# Exploring a nanobody interface on a ribbon-helix-helix protein

One glutamate stands out on the helical face of the target, a ribbon-helix-helix domain-containing protein from Hyphomicrobiales: it meets the starting nanobody through a salt bridge, backbone hydrogen bonds and side-chain packing all at once. Every structure and binding outcome described here is a computer prediction, not a measurement.

Target sequence: MCRMFAHQPQSNYDSETRSIRLAGHSTSIRLENVFWTILEEMAAREGLSVGKFVTKLHDEVLEHHGELSNIASLLRCSCVIYVSNAGLDRNLTAPALIAAE

Starting nanobody (VHH): EVQLVESGGGLVRAGGSLRLSCAASLRILKYLVIASGWFRQDPGKEREFVAAISSGDGSTSYPDSVKGRFTISKDNARNAVYLQMNNLKPEDTAVYYCAVRLFFLAPRGEFAYWGQGTQVTVSS

This is the structural model for those sequences.
């Protein structure tokens, strides 16, 4: 797990914008590519597309909090929580996480 | 929808052990959990902090009254949190509650989504 790859052909720091349906509306969400990669892994664990995963997370936050100010920030934070937990609970030889570096 | 259910309480003699479990049904909100915790309450009193575990680094926190006797742990695969209680004393008698702290963009995240509790009774 502790392997860090700083040499990437395509920088994970480049941003990508994706259109996601939130509350019945198409919403443009811009995140650094590394977060899209982590979100895709999270979504796959739930058997969802990234779009549906983001939609469900958004809807559940609204249901229990009543409002949501910044979806991009929420998504980045969820990725940080996920990676932190994965580092504690996963086998250190998990190839998907190593490959994303 | 969101539900936490405590189990594993019961009657035990002083010096004994119990293991409490907290089963969480959080759906996708589980990806926003930053800490899980245990609290206890006597009738007519405020809830007392017992243990917490961080989702990030897995660090734990305990008050002096239980340190060394109680251990919080989690099993992410089962979405479960546990409290191992050893060397129980009559003073540990209470209803025990689990809760989680969720990350929201609001600045003050508190423990929330309390279960209904499980009774622990420690007899002399």
């Amino acid at each position: 797990m502790c392997r860090m790859f700083a040499h990437q052909p395509q920088s994970n720091y480049d941003s990508e914008t994706r259109s996601i349906r939130l509350a019945g509306h198409s919403t443009s969400i811009r995140l650094e590519n590394v977060f899209w990669t982590i979100l895709e892994e999270m979504a796959a664990r739930e058997g969802l597309s990234v779009g549906k995963f983001v939609t469900k997370l958004h809807d559940e936050v609204l249901e229990h909090h009543g409002e949501l100010s910044n979806i991009a920030s929420l998504l980045r934070c969820s990725c940080v929580i996920y990676v932190s937990n994965a580092g504690l609970d996963r086998n250190l030889t998990a190839p998907a996480l190593i490959a994303a570096e | 929808e969101v539900q936490l259910v405590e189990s594993g309480g019961g009657l035990v003699r002083a010096g004994g052990s119990l293991r409490l479990s907290c089963a969480a049904s959080l759906r996708i909100l589980k990806y926003l959990v930053i800490a899980s915790g245990w609290f206890r309450q006597d009738p007519g009193k405020e809830r007392e902090f017992v243990a917490a575990i961080s989702s990030g680094d897995g660090s734990t926190s305990y008050p002096d009254s239980v340190k060394g006797r109680f251990t919080i742990s989690k099993d992410n695969a089962r979405n479960a949190v546990y409290l191992q209680m050893n060397n129980l004393k009559p003073e540990d008698t209470a209803v025990y509650y689990c809760a989680v702290r969720l990350f929201f963009l609001a600045p003050r995240g508190e423990f929330a989504y309390w279960g209904q509790g499980t009774q622990v009774t420690v007899s002399s």

Numbering runs sequentially along each chain, with no antibody scheme. That glutamate is the target's E60, which pairs with binder R27 and bonds to the backbone of binder I28 and L29. The rest of the CDR1 contact spreads across a largely hydrophobic surface, while CDR3 reaches target V61, H64, H65, L74 and C77.

All replacements are in the binder. Each variant is built from and compared with the current lead, which is initially the starting design.

## 1. What do F103M and L105S do in CDR3?

Predicted affinity increases, and the variant becomes the current lead. M103 keeps the phenylalanine's packing against target L74 and C77 and adds S78, which binder L32 stops touching. Position 105 has no lasting contact before or after. A slimmer side chain may suit position 103, but the two replacements cannot be judged separately.

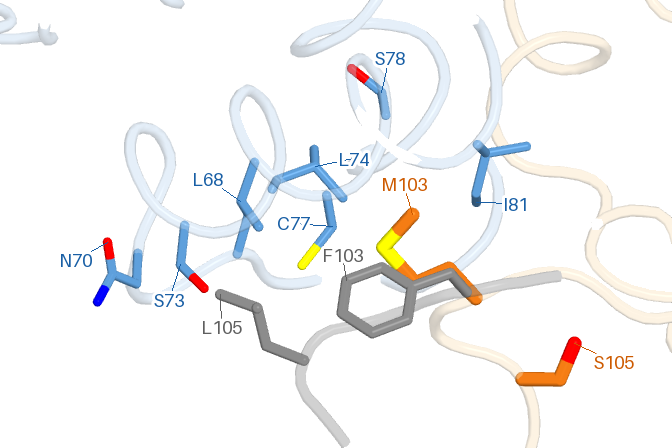
F103M and L105S near target L74, C77 and S78, with old side chains in gray, new ones in orange and target residues in blue. These views use one predicted model apiece and draw its polar contacts as dashes; some don't hold up in repeat predictions, and the text doesn't count them.

## 2. What follows from G56M in CDR2?

Predicted binding is stronger, so M56 is carried forward. The glycine only grazes target S84, N85 and L88, whereas methionine packs against I81. A flexible, nonpolar side chain probably helps by covering that hydrophobic residue. Elsewhere, binder L102 gains contact with target H64 as L29 loses it.

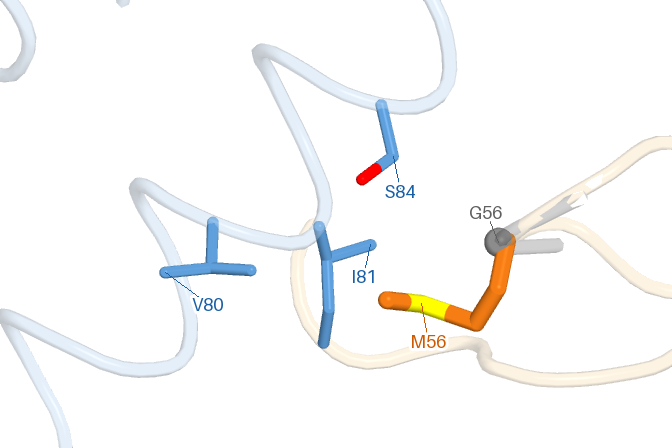
G56M with target V80, I81 and S84.

## 3. How does L29W in CDR1 fare?

The variant is predicted to bind far worse and is dropped. In the current lead, L29 rests on target E60 and V61, with a backbone hydrogen bond to E60. With tryptophan, no reliable binding pose emerges. Its double ring is probably too bulky to lie this close to the helix.

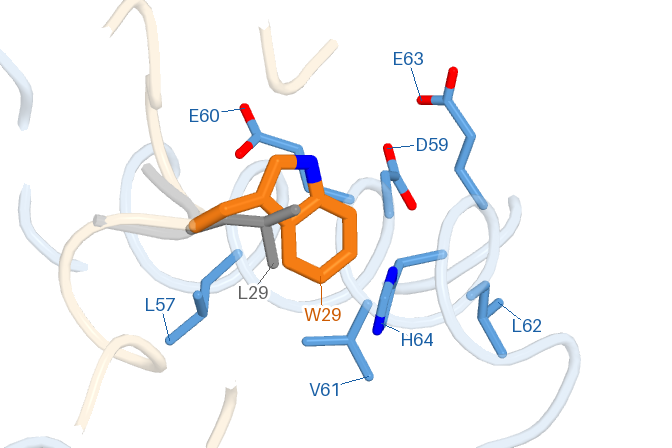
L29W overlaid on the earlier pose, near target E60, V61 and H64.

## 4. What happens with I28E and I34F in CDR1?

The calculation strongly disfavors the pair, and neither stays. I28 packs among target E46, F53, K56, L57 and E60, while I34 lies against I81. The variant has no dependable pose. A glutamate at 28 could be repelled by the target's acids, and a ring at 34 could crowd I81, but either might be responsible.

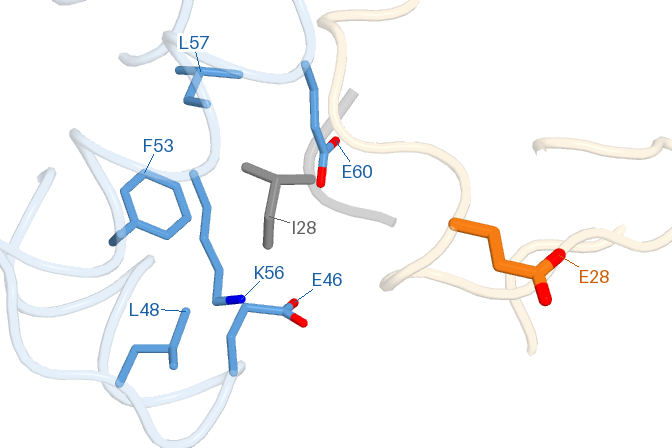
I28E overlaid on the earlier pose, among target E46, F53, K56, L57 and E60.

## 5. What comes of I28T and Y31F in CDR1?

Predicted affinity decreases sharply, leaving the current lead in place. Y31 packs against target M42, E46, F53 and Y82 and hydrogen bonds to E46. Phenylalanine lacks the hydroxyl that presumably makes this bond, and threonine at 28 offers less nonpolar surface to F53 and L57. Either loss could explain why the complex is no longer modelled with confidence.

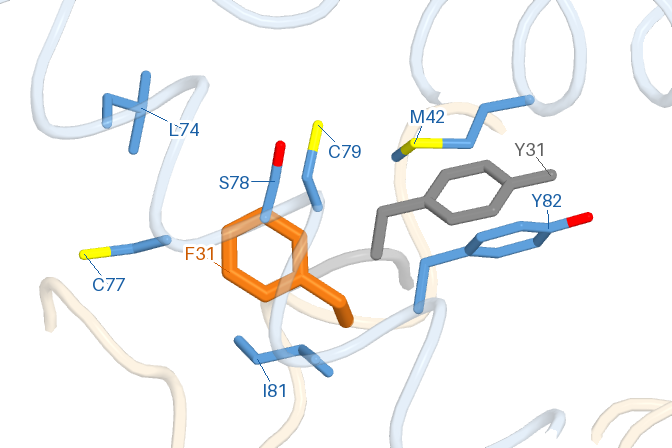
Y31F overlaid on the earlier pose, near target M42, S78, I81 and Y82.

## 6. What does I34E do in CDR1?

Predicted binding is much weaker, and I34 is retained. The isoleucine makes a hydrophobic contact with target I81, while the glutamate variant finds no convincing pose. A carboxylate pressed against I81 would give up water without gaining a polar partner, a plausible cause of the decline.

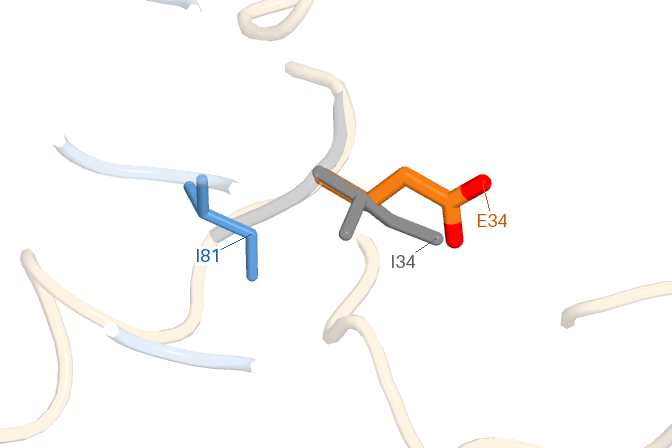
I34E overlaid on the earlier pose, beside target I81.

## 7. How do M56G in CDR2 and M103F in CDR3 compare?

This return to two starting residues is predicted to bind worse, so both methionines stay. G56 gives up the packing on target I81 and merely skims S84, N85 and L88. F103 keeps C77 but trades L74 for I81. The result agrees with the benefit of M56 in variant 2, though it does not isolate position 103.

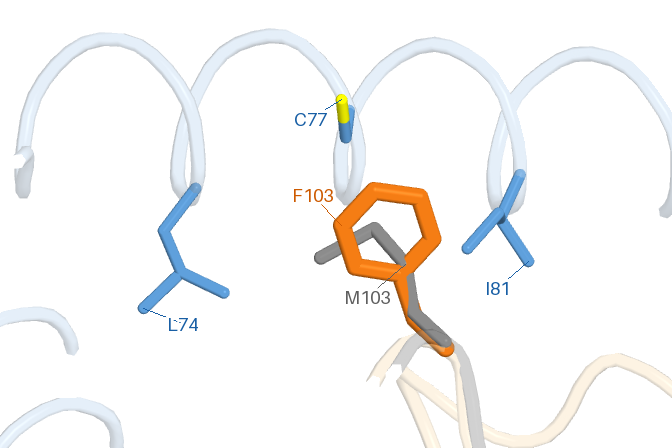
M103F with target L74, C77 and I81.

## 8. What is the effect of I28M in CDR1 with Y113L in CDR3?

The calculation favors this variant, which becomes the current lead. M28 keeps the isoleucine's neighbors and its backbone hydrogen bond to target E60. L113 still packs on target H64 but lacks the tyrosine's hydrogen bond to it. Binder L29 regains H64 and loses its own backbone bond to E60. These contacts do not explain the gain, and neither replacement can claim it alone.

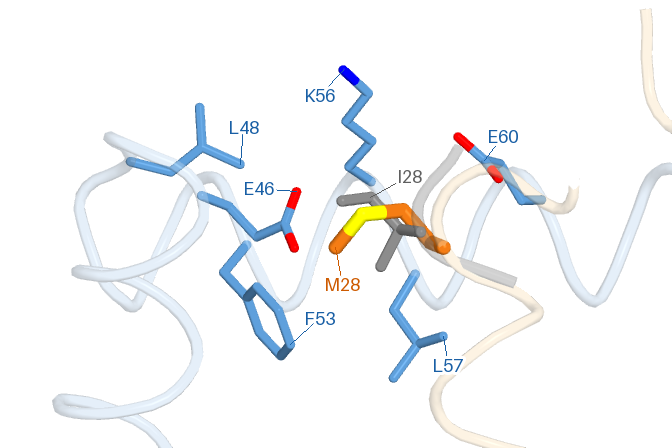
I28M among target E46, F53, K56, L57 and E60.

## 9. What does V33Y do in CDR1?

Predicted affinity falls steeply, and the replacement is discarded. V33 hardly reaches target I81, yet the tyrosine variant cannot be placed with confidence. So faint a contact does not account for the result. One possibility is that the larger side chain reshapes CDR1, displacing its neighbors.

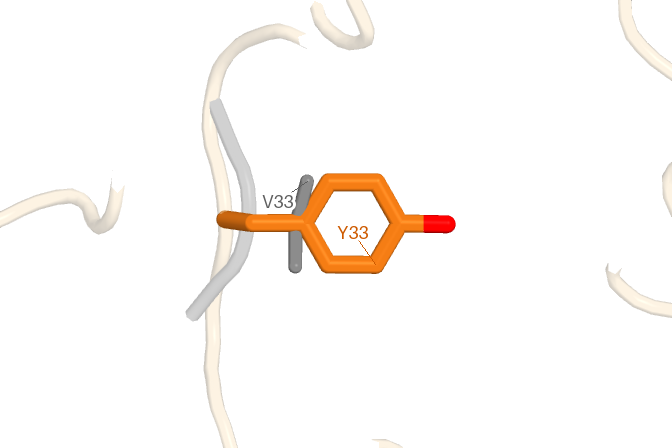
V33Y overlaid on the earlier pose, with no target residue near enough to draw.

## 10. What follows from Y31M in CDR1?

The variant is predicted to bind much worse, so Y31 stays. Methionine has neither the flat ring that lies among target M42, F53 and Y82 nor a hydroxyl for E46, and no trustworthy pose results. This single replacement suggests that a nonpolar side chain alone is not enough here.

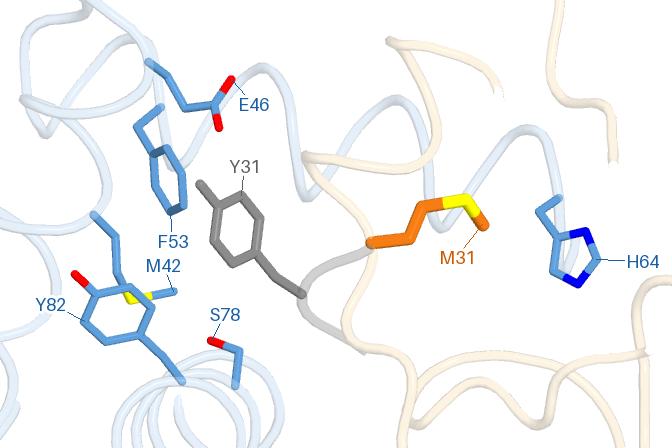
Y31M overlaid on the earlier pose, near target M42, E46, F53 and Y82.

## 11. What happens with Y31F in CDR1 and D57Y in CDR2?

Both are set aside, as predicted binding is far weaker. Binder D57 only brushes target L88, while Y31 supplies a hydrogen bond to E46. The variant's pose is uncertain. Y31F also appears in variant 5, which points toward the missing hydroxyl, but a second replacement accompanies it both times.

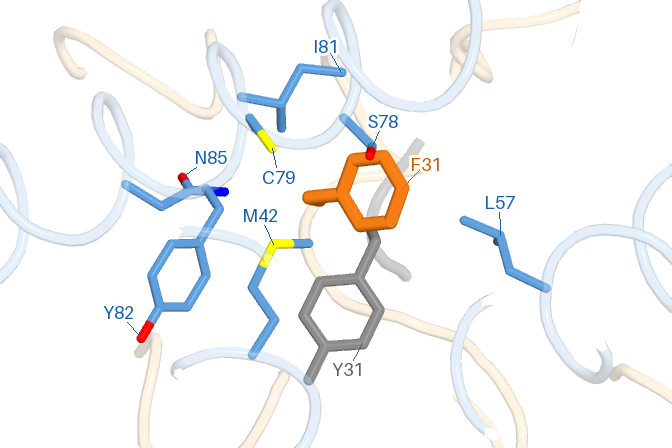
Y31F overlaid on the earlier pose, near target M42, I81 and Y82.

## 12. How does A112R in CDR3 fare?

Predicted affinity decreases, and the current lead is unchanged. The alanine lightly touches target H64, whereas arginine forms no persistent contact. Binder M103 also loses its packing on target L74. The long, charged side chain seems to find no partner and may unsettle the loop.

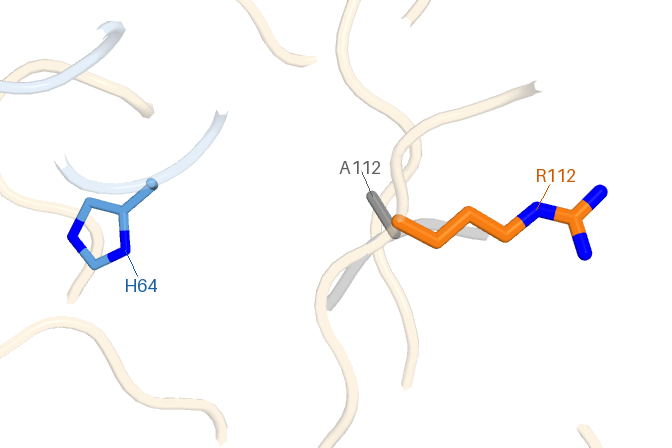
A112R beside target H64.

## 13. What comes of Y31K and L32D in CDR1?

This pair is heavily disfavored by the calculation and goes no further. In the current lead, L32 packs on target L57 and L74, and Y31 lies against M42, F53 and Y82. The variant yields no credible pose. Lysine could in principle pair with target E46, but both replacements bring charge onto hydrophobic surface, which is probably costly.

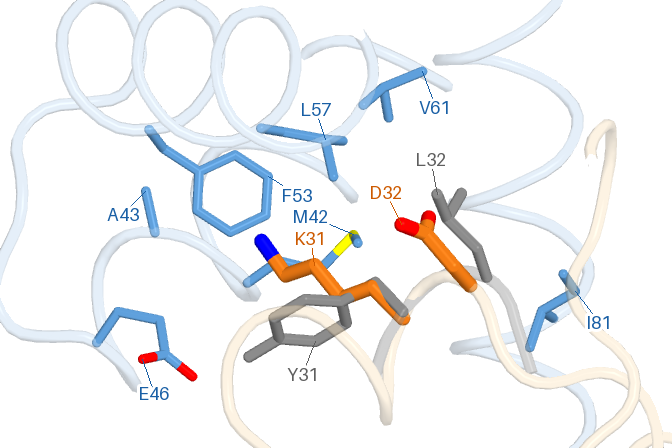
Y31K and L32D overlaid on the earlier pose, near target M42, E46, F53 and L57.

## 14. What does M103V do in CDR3?

The variant is predicted to bind better and takes over as the current lead. M103 touches target L74, C77, S78 and I81; valine keeps only C77, while binder L32 recovers S78. A compact side chain may leave CDR1 more room to settle. More contacts at one position need not mean higher predicted affinity.

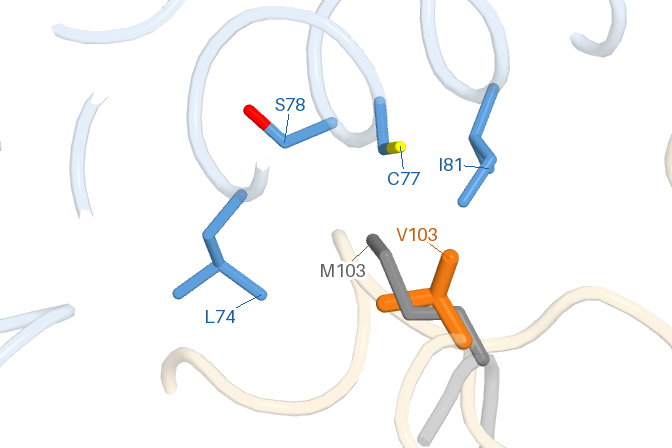
M103V with target L74, C77, S78 and I81.

## 15. What is the effect of M28I in CDR1 with F104L in CDR3?

Predicted affinity drops greatly, so M28 and F104 remain. M28 sits against target F53 and L57, and F104 spans V61, H64, H65 and L74. No well-defined pose survives. Because earlier leads accommodate I28, suspicion falls on losing the broad ring at 104, although F104L is not tested alone.

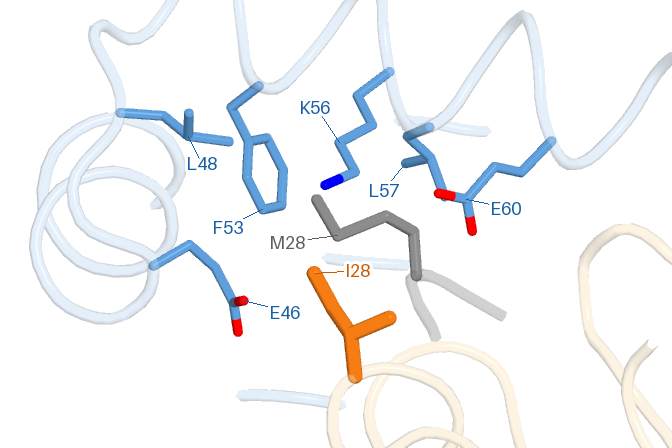
M28I overlaid on the earlier pose, among target E46, F53, K56, L57 and E60.

## 16. What follows from L29Y in CDR1 and D57F in CDR2?

Predicted binding is very much weaker, and neither replacement is kept. L29 packs on target V61 and H64, while binder D57 is barely in reach of L88. The variant has no reliable placement. Crowding at 29 would echo L29W, but D57F may also contribute.

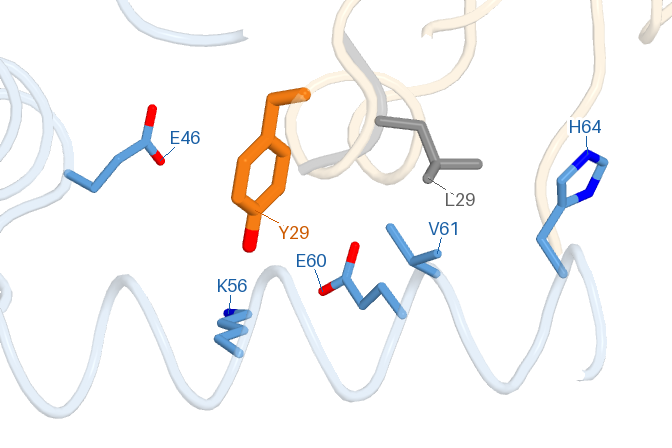
L29Y overlaid on the earlier pose, near target E60, V61 and H64.

## The final design and what the target wants

Variant 14 is the best overall. It carries I28M, G56M, F103V, L105S and Y113L, has a confidently modelled interface, and is predicted to bind far better than the start.

Final sequence: EVQLVESGGGLVRAGGSLRLSCAASLRMLKYLVIASGWFRQDPGKEREFVAAISSMDGSTSYPDSVKGRFTISKDNARNAVYLQMNNLKPEDTAVYYCAVRLVFSAPRGEFALWGQGTQVTVSS

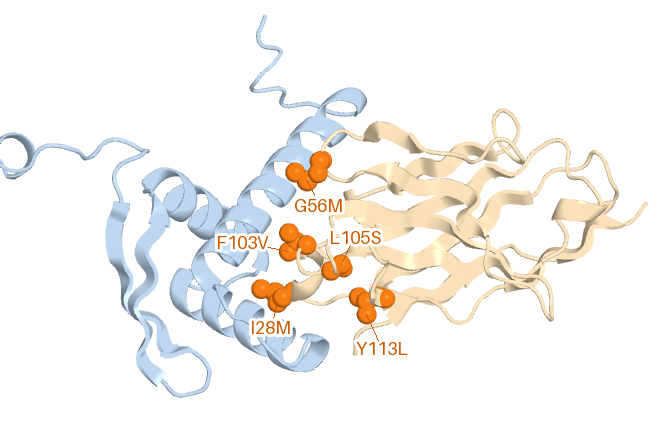
The final complex, with the target in pale blue, the binder in pale orange and side chains that differ from the start as orange spheres.

CDR1 carries most of the interface. The predictions favor a nonpolar methionine or isoleucine at 28 against target F53 and L57, leucine at 29 on V61 and H64, and tyrosine at 31, offering a ring to M42, F53 and Y82 and a hydrogen bond to E46. Hydrophobic L32 covers target L57 and L74, and I34 covers I81. Binder R27 forms salt bridges with E60 and E63, K30 pairs with E46, and framework N76 hydrogen bonds to N85 and D89, though no variant tests these residues.

Around this core, the calculation favors methionine at 56 to reach target V80 and I81, and compact valine at 103 against C77. The best design also keeps aromatic F104 across V61, H64, H65 and L74, with L113 on H64.

The predictions argue against large rings at 29 or 33, charge on the hydrophobic contacts, replacing Y31, and arginine at 112. They favor close-fitting nonpolar side chains on the target's helices, with polar groups placed where a partner awaits them.